User: How can a binder grip a mostly helical surface where charged side chains sit among tyrosines and aliphatic groups, so that covering the greasy parts also means satisfying polar neighbours? The target is a DUF4180 domain-containing protein from an uncultured Porphyromonas species, and the binder is a nanobody.

Target: MKVQTHQVGGRLLAEILSDQVILGTVEDALDLIGNMSYQGFDGVMVYEHNVPPEFFVLRNRLAGEILQKFAQYALSLTLIGDFGPYASPSLRDFIRESNARGQIRFVSTLEEALR

Starting nanobody: QVQLVESGGGLVQAGGSLRLSCAASGNIDSINVMGWYRQTPGSQRELVATIPRKNYDNAGNTNYVDSVKGRFTISGDNAKNTVYLQMSSLKPEDTAVYYCNLLAKLRRGGKAYEYWGQGTQVTVSS

Predicted structure:
Amino acid sequence: MKVQTHQVGGRLLAEILSDQVILGTVEDALDLIGNMSYQGFDGVMVYEHNVPPEFFVLRNRLAGEILQKFAQYALSLTLIGDFGPYASPSLRDFIRESNARGQIRFVSTLEEALR
Amino acid sequence: QVQLVESGGGLVQAGGSLRLSCAASGNIDSINVMGWYRQTPGSQRELVATIPRKNYDNAGNTNYVDSVKGRFTISGDNAKNTVYLQMSSLKPEDTAVYYCNLLAKLRRGGKAYEYWGQGTQVTVSS
């Protein structure tokens, strides 16, 4: 798994460069969190294709469990992609609230993720 | 099997100090993160402090909840697989069960797993 390092102000952010699903399970999330935290990253950026489509189906709780682990270990997560195809009123509200908190962000470009 | 052994909890007057320790034992290949969490009845477990393994010898990427900054210090000892929480200027609102947490790999090339201690009570009287 390839990682690009970005330093933004006083924060070190990891961009995951992979064509694969990286966050498919809670166990995958713990592994990523452990590796990135050990290396001293403050946050991780993944692309939309790095999560399974089920991630955006909020009733299956997969996203909630994964995102709770990032919050638990104080590692930020940014998802980069086009979330319009998944849009539902509940997902749109979740994204708005999550972006307002800032721990978990949904953005459309890498430039936006680095702000 | 991995075991987390917590110590150092107890009853202390407001303004006092305590030092919590948590030693990880078992067949562990590498420790990724250790930390302290606390919980009061009726609430979710709250992060207190975390320290990645790479920062055990210095304070680099440690994290603290805002309410304990300046009063609590997390540190670790790589040789002993042990993390400490030095708690100073204790307040009644710090009363909680404190849990040790570990994210570690049991074998090279394996996945990381999450482990929790049994908890130690800290009670701060006014």
């Amino acid at each position: 798994m390839k990682v690009q390092t970005h330093q933004v102000g006083g924060r070190l952010l990891a961009e995951i460069l992979s064509d694969q699903v990286i966050l498919g399970t809670v166990e995958d999330a713990l592994d990523l969190i452990g590796n990135m935290s050990y290396q001293g990253f403050d946050g991780v950026m993944v692309y939309e294709h790095n999560v399974p489509p089920e991630f955006f189906v909020l009733r299956n709780r997969l996203a909630g469990e994964i995102l709770q682990k990032f919050a638990q270990y104080a590692l930020s997560l940014t998802l980069i992609g086009d979330f319009g195809p998944y849009a539902s009123p509940s997902l749109r509200d979740f994204i708005r609230e999550s972006n307002a908190r800032g721990q978990i962000r949904f953005v459309s470009t890498l430039e936006e993720a680095l702000r | 099997q991995v075991q987390l052994v917590e110590s150092g909890g107890g009853l202390v007057q407001a303004g006092g100090s305590l030092r919590l320790s948590c030693a990880a034992s078992g067949n562990i290949d590498s420790i990724n993160v250790m930390g302290w969490y606390r919980q009061t009845p009726g609430s979710q477990r709250e992060l207190v402090a975390t320290i990645p393994r790479k920062n055990y010898d210095n304070a680099g990427n440690t994290n603290y909840v805002d309410s304990v900054k300046g009063r609590f210090t997390i540190s670790g000892d790589n040789a002993k697989n042990t993390v400490y929480l030095q708690m100073s200027s204790l307040k009644p609102e710090d009363t909680a069960v404190y849990y040790c947490n570990l994210l570690a790999k049991l074998r090279r090339g394996g996945k990381a797993y999450e482990y929790w201690g049994q908890g130690t009570q800290v009670t701060v009287s006014s």

Advisor: It has to match shape and polarity together. Every structure and outcome discussed here is computed, not measured. Each mutant is compared with the parent, the best design so far, and numbering runs sequentially along each chain, without an antibody scheme.

User: What do N101R and K111L do together in CDR3?

Advisor: They are predicted to weaken binding greatly. In the parent, Asn101 hydrogen-bonds to target Tyr73 and Lys111 forms a salt bridge with target Asp28. Arginine may crowd the tyrosine, and leucine cannot pair with a charge, but the mutant has no reliable pose and neither swap can be blamed alone.

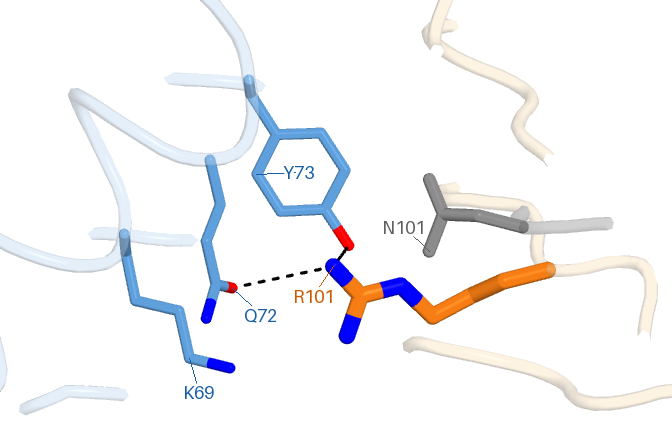
N101R is shown near target Lys69, Gln72 and Tyr73, with the old side chain gray, the new one orange and target residues blue. The close-ups each come from a single predicted structure, whose polar contacts are dashed; only those that persist from model to model count as bonds in the text.

User: What about E114W, further along CDR3?

Advisor: It comes out far behind in the prediction. Binder Glu114 pairs with target Lys69 and hydrogen-bonds to target Gln72 and Tyr73. Tryptophan replaces that carboxylate with a bulky ring, which may be why no convincing complex emerges.

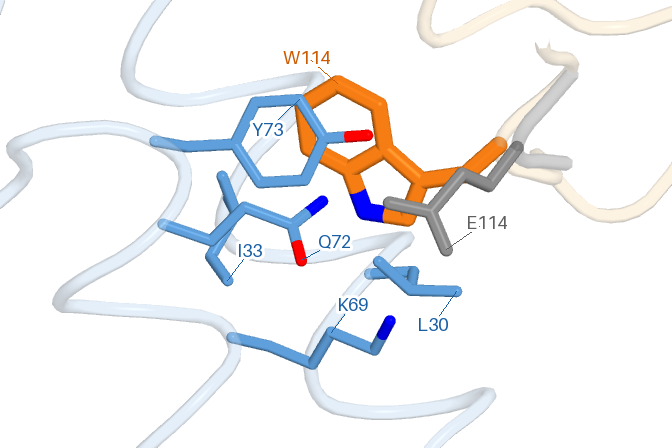
E114W is laid onto the parent's pose beside target Leu30, Ile33, Lys69, Gln72 and Tyr73.

User: And R53Q in CDR2 with K105R in CDR3?

Advisor: Predicted binding is essentially unchanged, so the parent stays. Gln53 rests against target Tyr38 as arginine does. Arg105 keeps the hydrogen bond to target Asn35 and adds a salt bridge to target Asp31, with no net benefit for the pair.

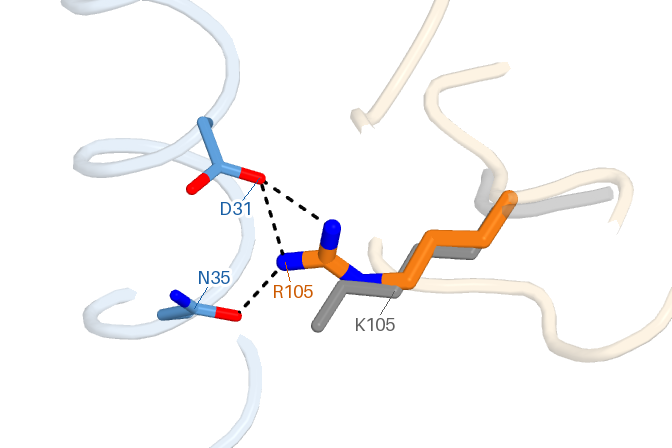
K105R is shown with target Asp31 and Asn35.

User: How do L103I and K111N fare in CDR3?

Advisor: This mutant is far inferior by the score. The parent's Leu103 nestles among target Leu30, Ile33, Gly34 and Tyr73. Isoleucine branches closer to the backbone and may fit poorly, while Asn111 lacks the charge to pair with target Asp28. The mutant's placement is uncertain, and either swap could be responsible.

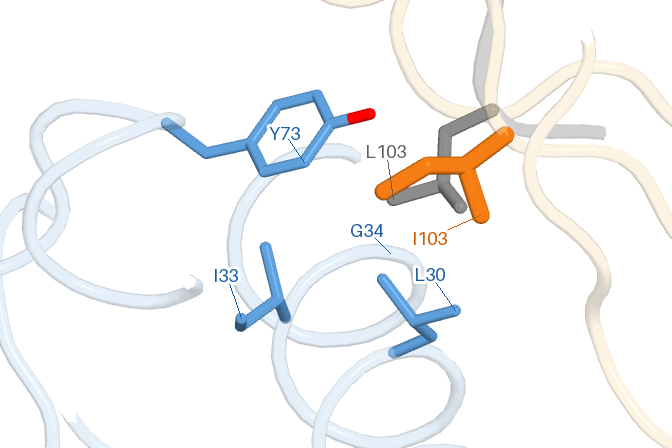
L103I is shown among target Leu30, Ile33, Gly34 and Tyr73.

User: What does R107P do in the same loop?

Advisor: It is predicted to be harmful. Neither residue holds a steady contact, but the interface shifts: among other changes, binder Ser30 meets target Tyr38, while binder Pro52 leaves target Ser37. Proline's restricted backbone may act indirectly by reshaping the loop.

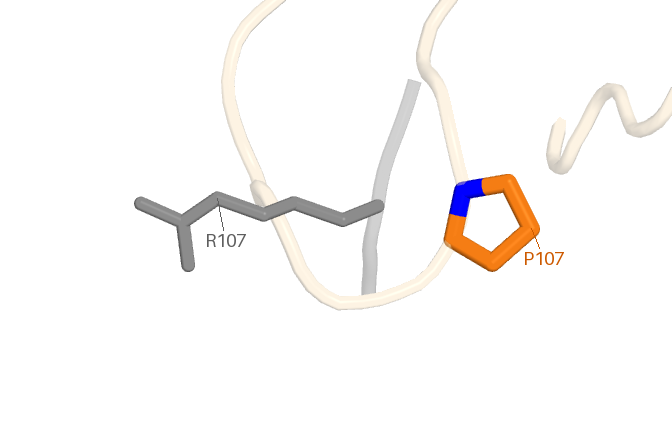
R107P is shown with no target residue close enough to draw.

User: And I31W in CDR1?

Advisor: The swap is predicted to be harmless, but is not kept. Both side chains only graze target Tyr38, so the larger ring apparently finds little to cover.

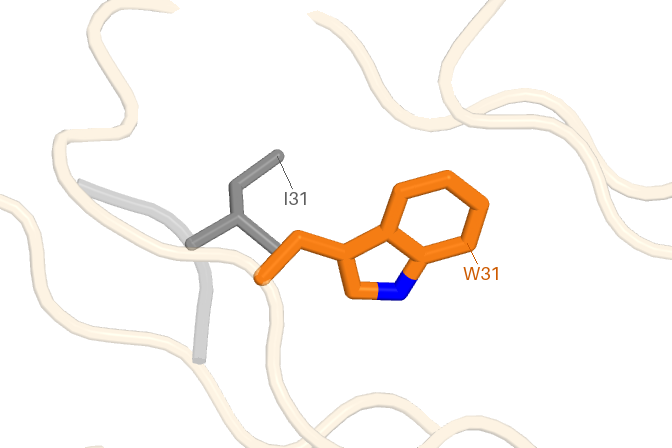
I31W is shown with no target residue in drawing range.

User: What happens with E114Y?

Advisor: Predicted binding is sharply reduced, and no dependable pose is found. Tyrosine can hydrogen-bond, but like tryptophan it is large and uncharged, probably a poor replacement for glutamate beside target Lys69.

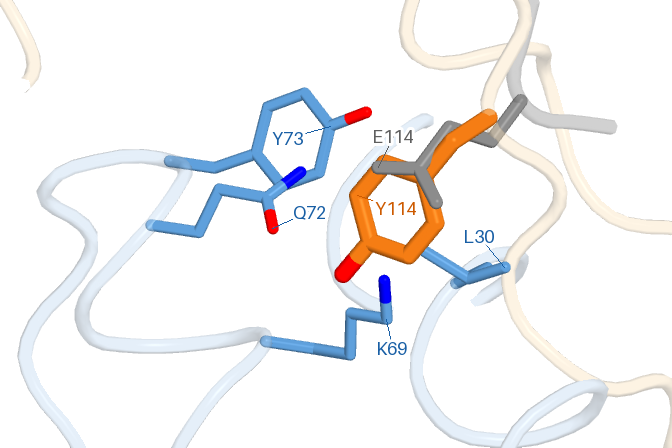
E114Y is laid onto the parent's pose beside target Leu30, Lys69, Gln72 and Tyr73.

User: How about A112G in CDR3?

Advisor: It is predicted to be very harmful. Binder Ala112 hydrogen-bonds through its backbone to target Asp31. Glycine could make that bond too, yet the mutant has no trustworthy pose. Added flexibility may unsettle the loop.

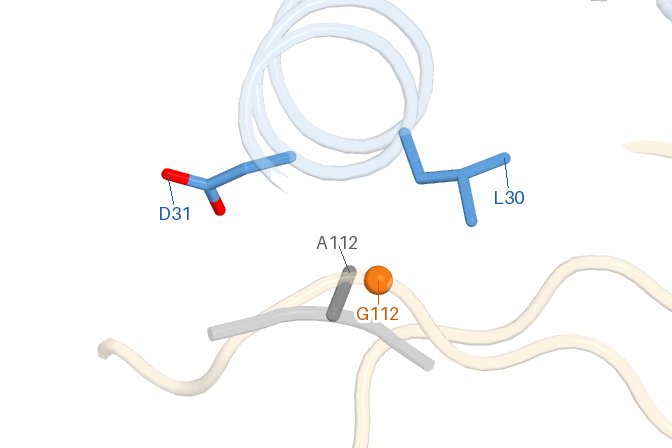
A112G is shown with target Leu30 and Asp31.

User: What does K54Y do in CDR2?

Advisor: It comes out about level in the prediction and is set aside. Lys54 lies against target Tyr38 and Gln39 and hydrogen-bonds to the latter's backbone, whereas Tyr54 merely brushes Tyr38. Those contacts therefore seem dispensable.

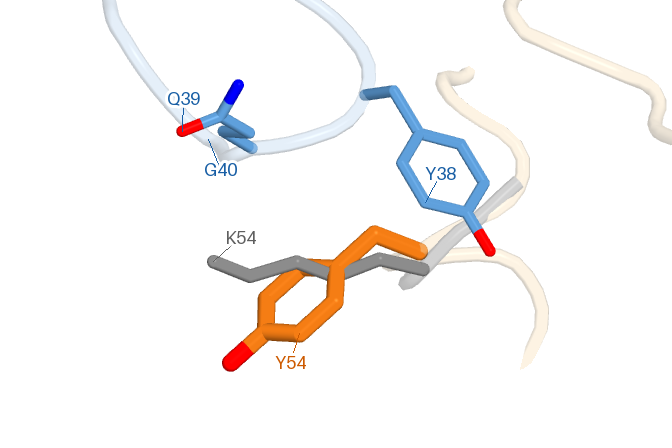
K54Y is shown with target Tyr38, Gln39 and Gly40.

User: And A112V?

Advisor: It is predicted to strengthen binding, and this mutant becomes the parent. Val112 keeps the backbone hydrogen bond to target Asp31 and now packs against that residue too. This packing, or a stiffer backbone, may outweigh the contacts binder Leu103 loses with target Leu30 and Ile33.

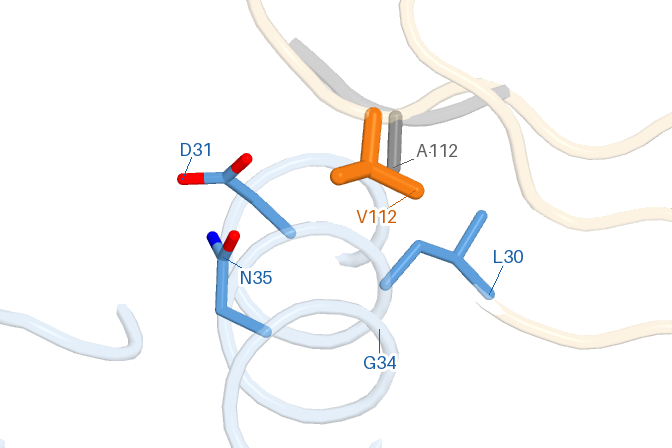
A112V is shown with target Leu30, Asp31, Gly34 and Asn35.

User: What does V33T do in CDR1?

Advisor: The mutant is inferior by the score. Val33 skims target Gly34 and Ser37, while Thr33 skims target Tyr73. Such faint contacts explain little, though a hydroxyl may be unwelcome in a spot that favors nonpolar surface.

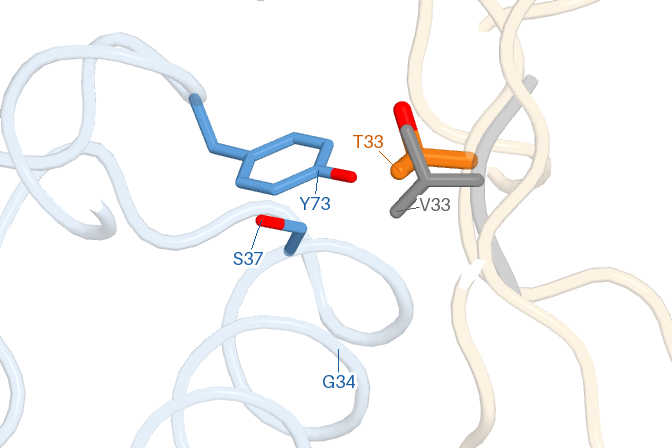
V33T is shown with target Gly34, Ser37 and Tyr73.

User: How does the same exchange fare in CDR3, as V112T?

Advisor: Predicted binding is about unchanged, so valine stays. Thr112 keeps the contacts with target Asp31, adds a side-chain hydrogen bond to it and reaches target Leu30, while binder Lys105 loses its bond to target Asn35. With glycine and alanine both trailing valine, the shared branched shape seems to matter more than polarity.

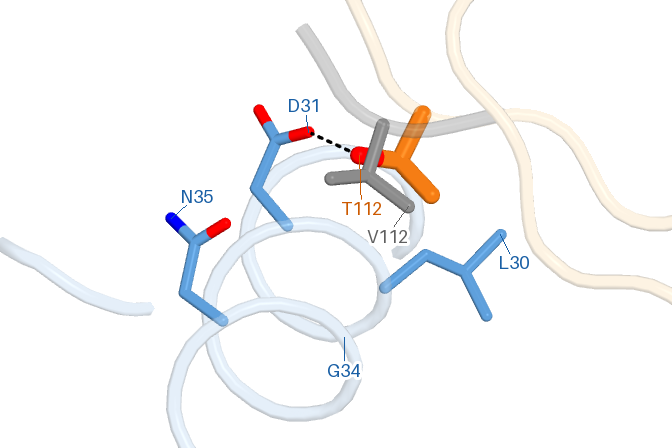
V112T is shown with target Leu30, Asp31, Gly34 and Asn35.

User: What about R53I combined with E114Y?

Advisor: The pair comes out far behind in the prediction, without a credible pose. The parent's Arg53 leans on target Tyr38, and its Glu114 pairs with target Lys69. E114Y alone is very damaging in the earlier parent, so it could account for this, leaving the effect of Ile53 unknown.

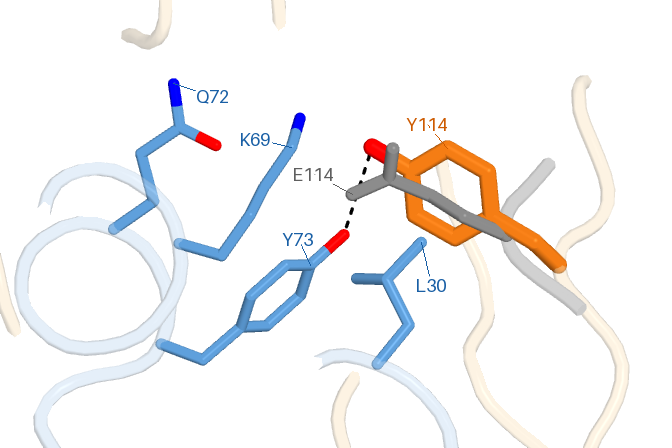
E114Y is shown with target Leu30, Lys69, Gln72 and Tyr73.

User: And V33F?

Advisor: Predicted binding is improved, and the swap is carried forward. Where valine hardly reaches the target, Phe33 packs against target Tyr73, and binder Val112 also gains contact with target Gly34. A larger nonpolar side chain plausibly fills space that valine and threonine leave open.

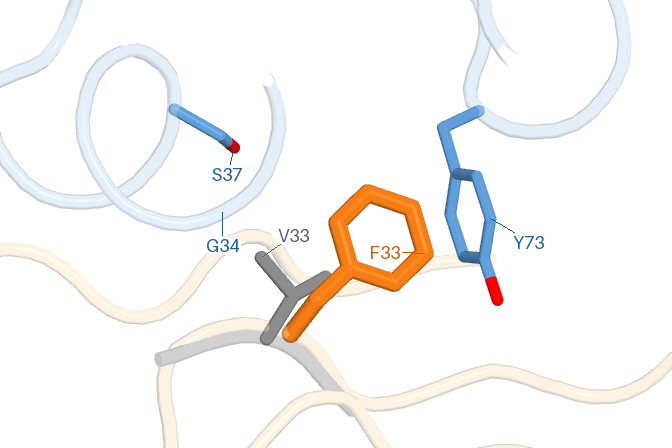
V33F is shown with target Gly34, Ser37 and Tyr73.

User: What does E114S do?

Advisor: It is predicted to weaken binding. Ser114 still touches target Leu30 and hydrogen-bonds to target Tyr73, but loses the salt bridge to target Lys69 and the bond to target Gln72. Since the aromatic swaps cost more, both charge and modest size probably matter here.

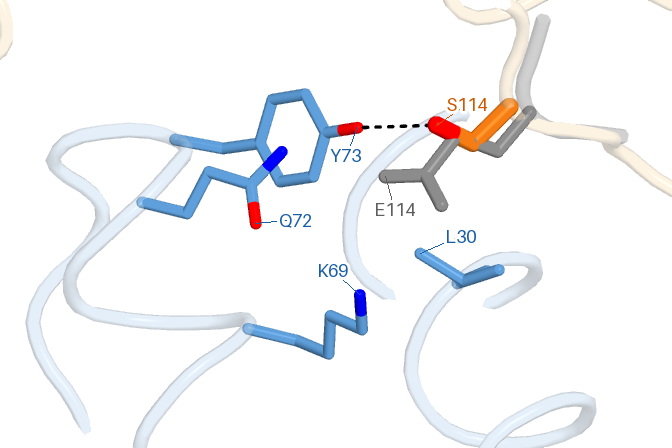
E114S is shown with target Leu30, Lys69, Gln72 and Tyr73.

User: How about S30R in CDR1 with Y113S in CDR3?

Advisor: This mutant comes out ahead in the prediction and becomes the parent. Ser30 has no steady contact, whereas the longer Arg30 hydrogen-bonds to target Asn35 and lies against target Tyr38. Binder Thr50 also gains a bond to the backbone of target Gln72. Position 113 makes no lasting contact either way, but could affect loop shape, so the credit belongs to the pair.

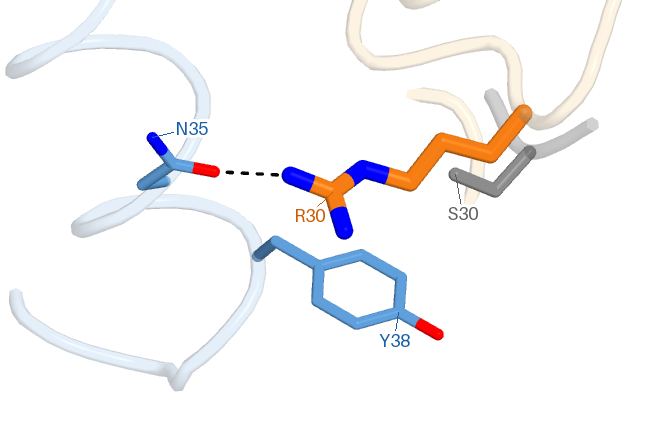
S30R is shown with target Asn35 and Tyr38.

User: And K54R?

Advisor: It is predicted to be harmless, and the parent stays. Lys54 only brushes target Ser37 and Gly40, while Arg54 hydrogen-bonds to the backbone of that serine. As with tyrosine here, contacts change to little effect.

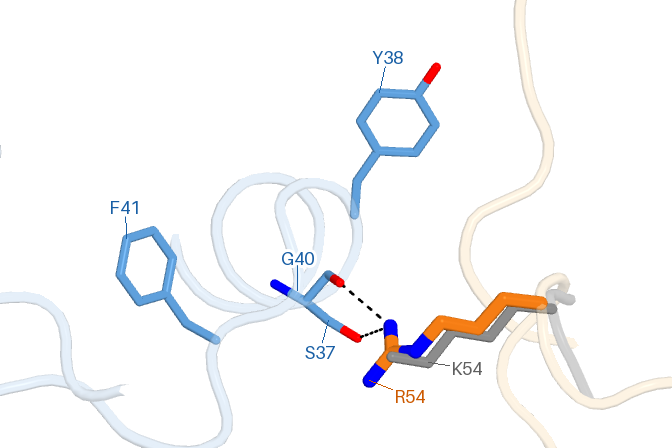
K54R is shown with target Ser37, Tyr38, Gly40 and Phe41.

User: Which design is best overall?

Advisor: The one carrying S30R, V33F, A112V and Y113S. It is far superior to the start by the score, and its interface is predicted with confidence.

Final nanobody: QVQLVESGGGLVQAGGSLRLSCAASGNIDRINFMGWYRQTPGSQRELVATIPRKNYDNAGNTNYVDSVKGRFTISGDNAKNTVYLQMSSLKPEDTAVYYCNLLAKLRRGGKVSEYWGQGTQVTVSS

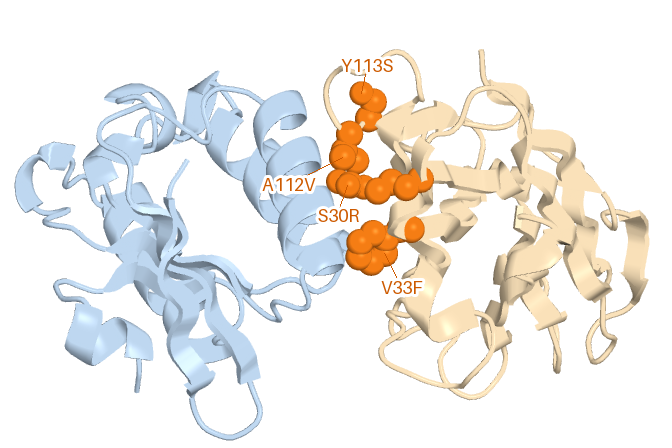
The whole complex is shown with the target pale blue, the binder pale orange and side chains that differ from the start as orange spheres.

User: What does this target want from a binder?

Advisor: The predictions favor surrounding target Tyr73 with both nonpolar packing and hydrogen bonds. The clearest preferences in the binder are a large nonpolar ring at 33, a glutamate at 114 that also pairs with target Lys69, and a small branched residue at 112, valine or threonine, whose backbone bonds to target Asp31.

They also favor Arg30 reaching target Asn35 and Tyr38, alongside Ser113, and keeping binder Asn101, Leu103 and Lys111, though all that evidence comes from paired swaps. Binder Tyr37, Leu47, Thr50 and Asn63 gather around target Gln72 in the model, but their preferences are untested. Binder positions 31 and 54 tolerate the swaps tried, as do 53 and 105 when R53Q accompanies K105R.

The predictions argue against aromatics or loss of the negative charge at binder position 114, glycine at 112, proline at 107 and threonine at 33.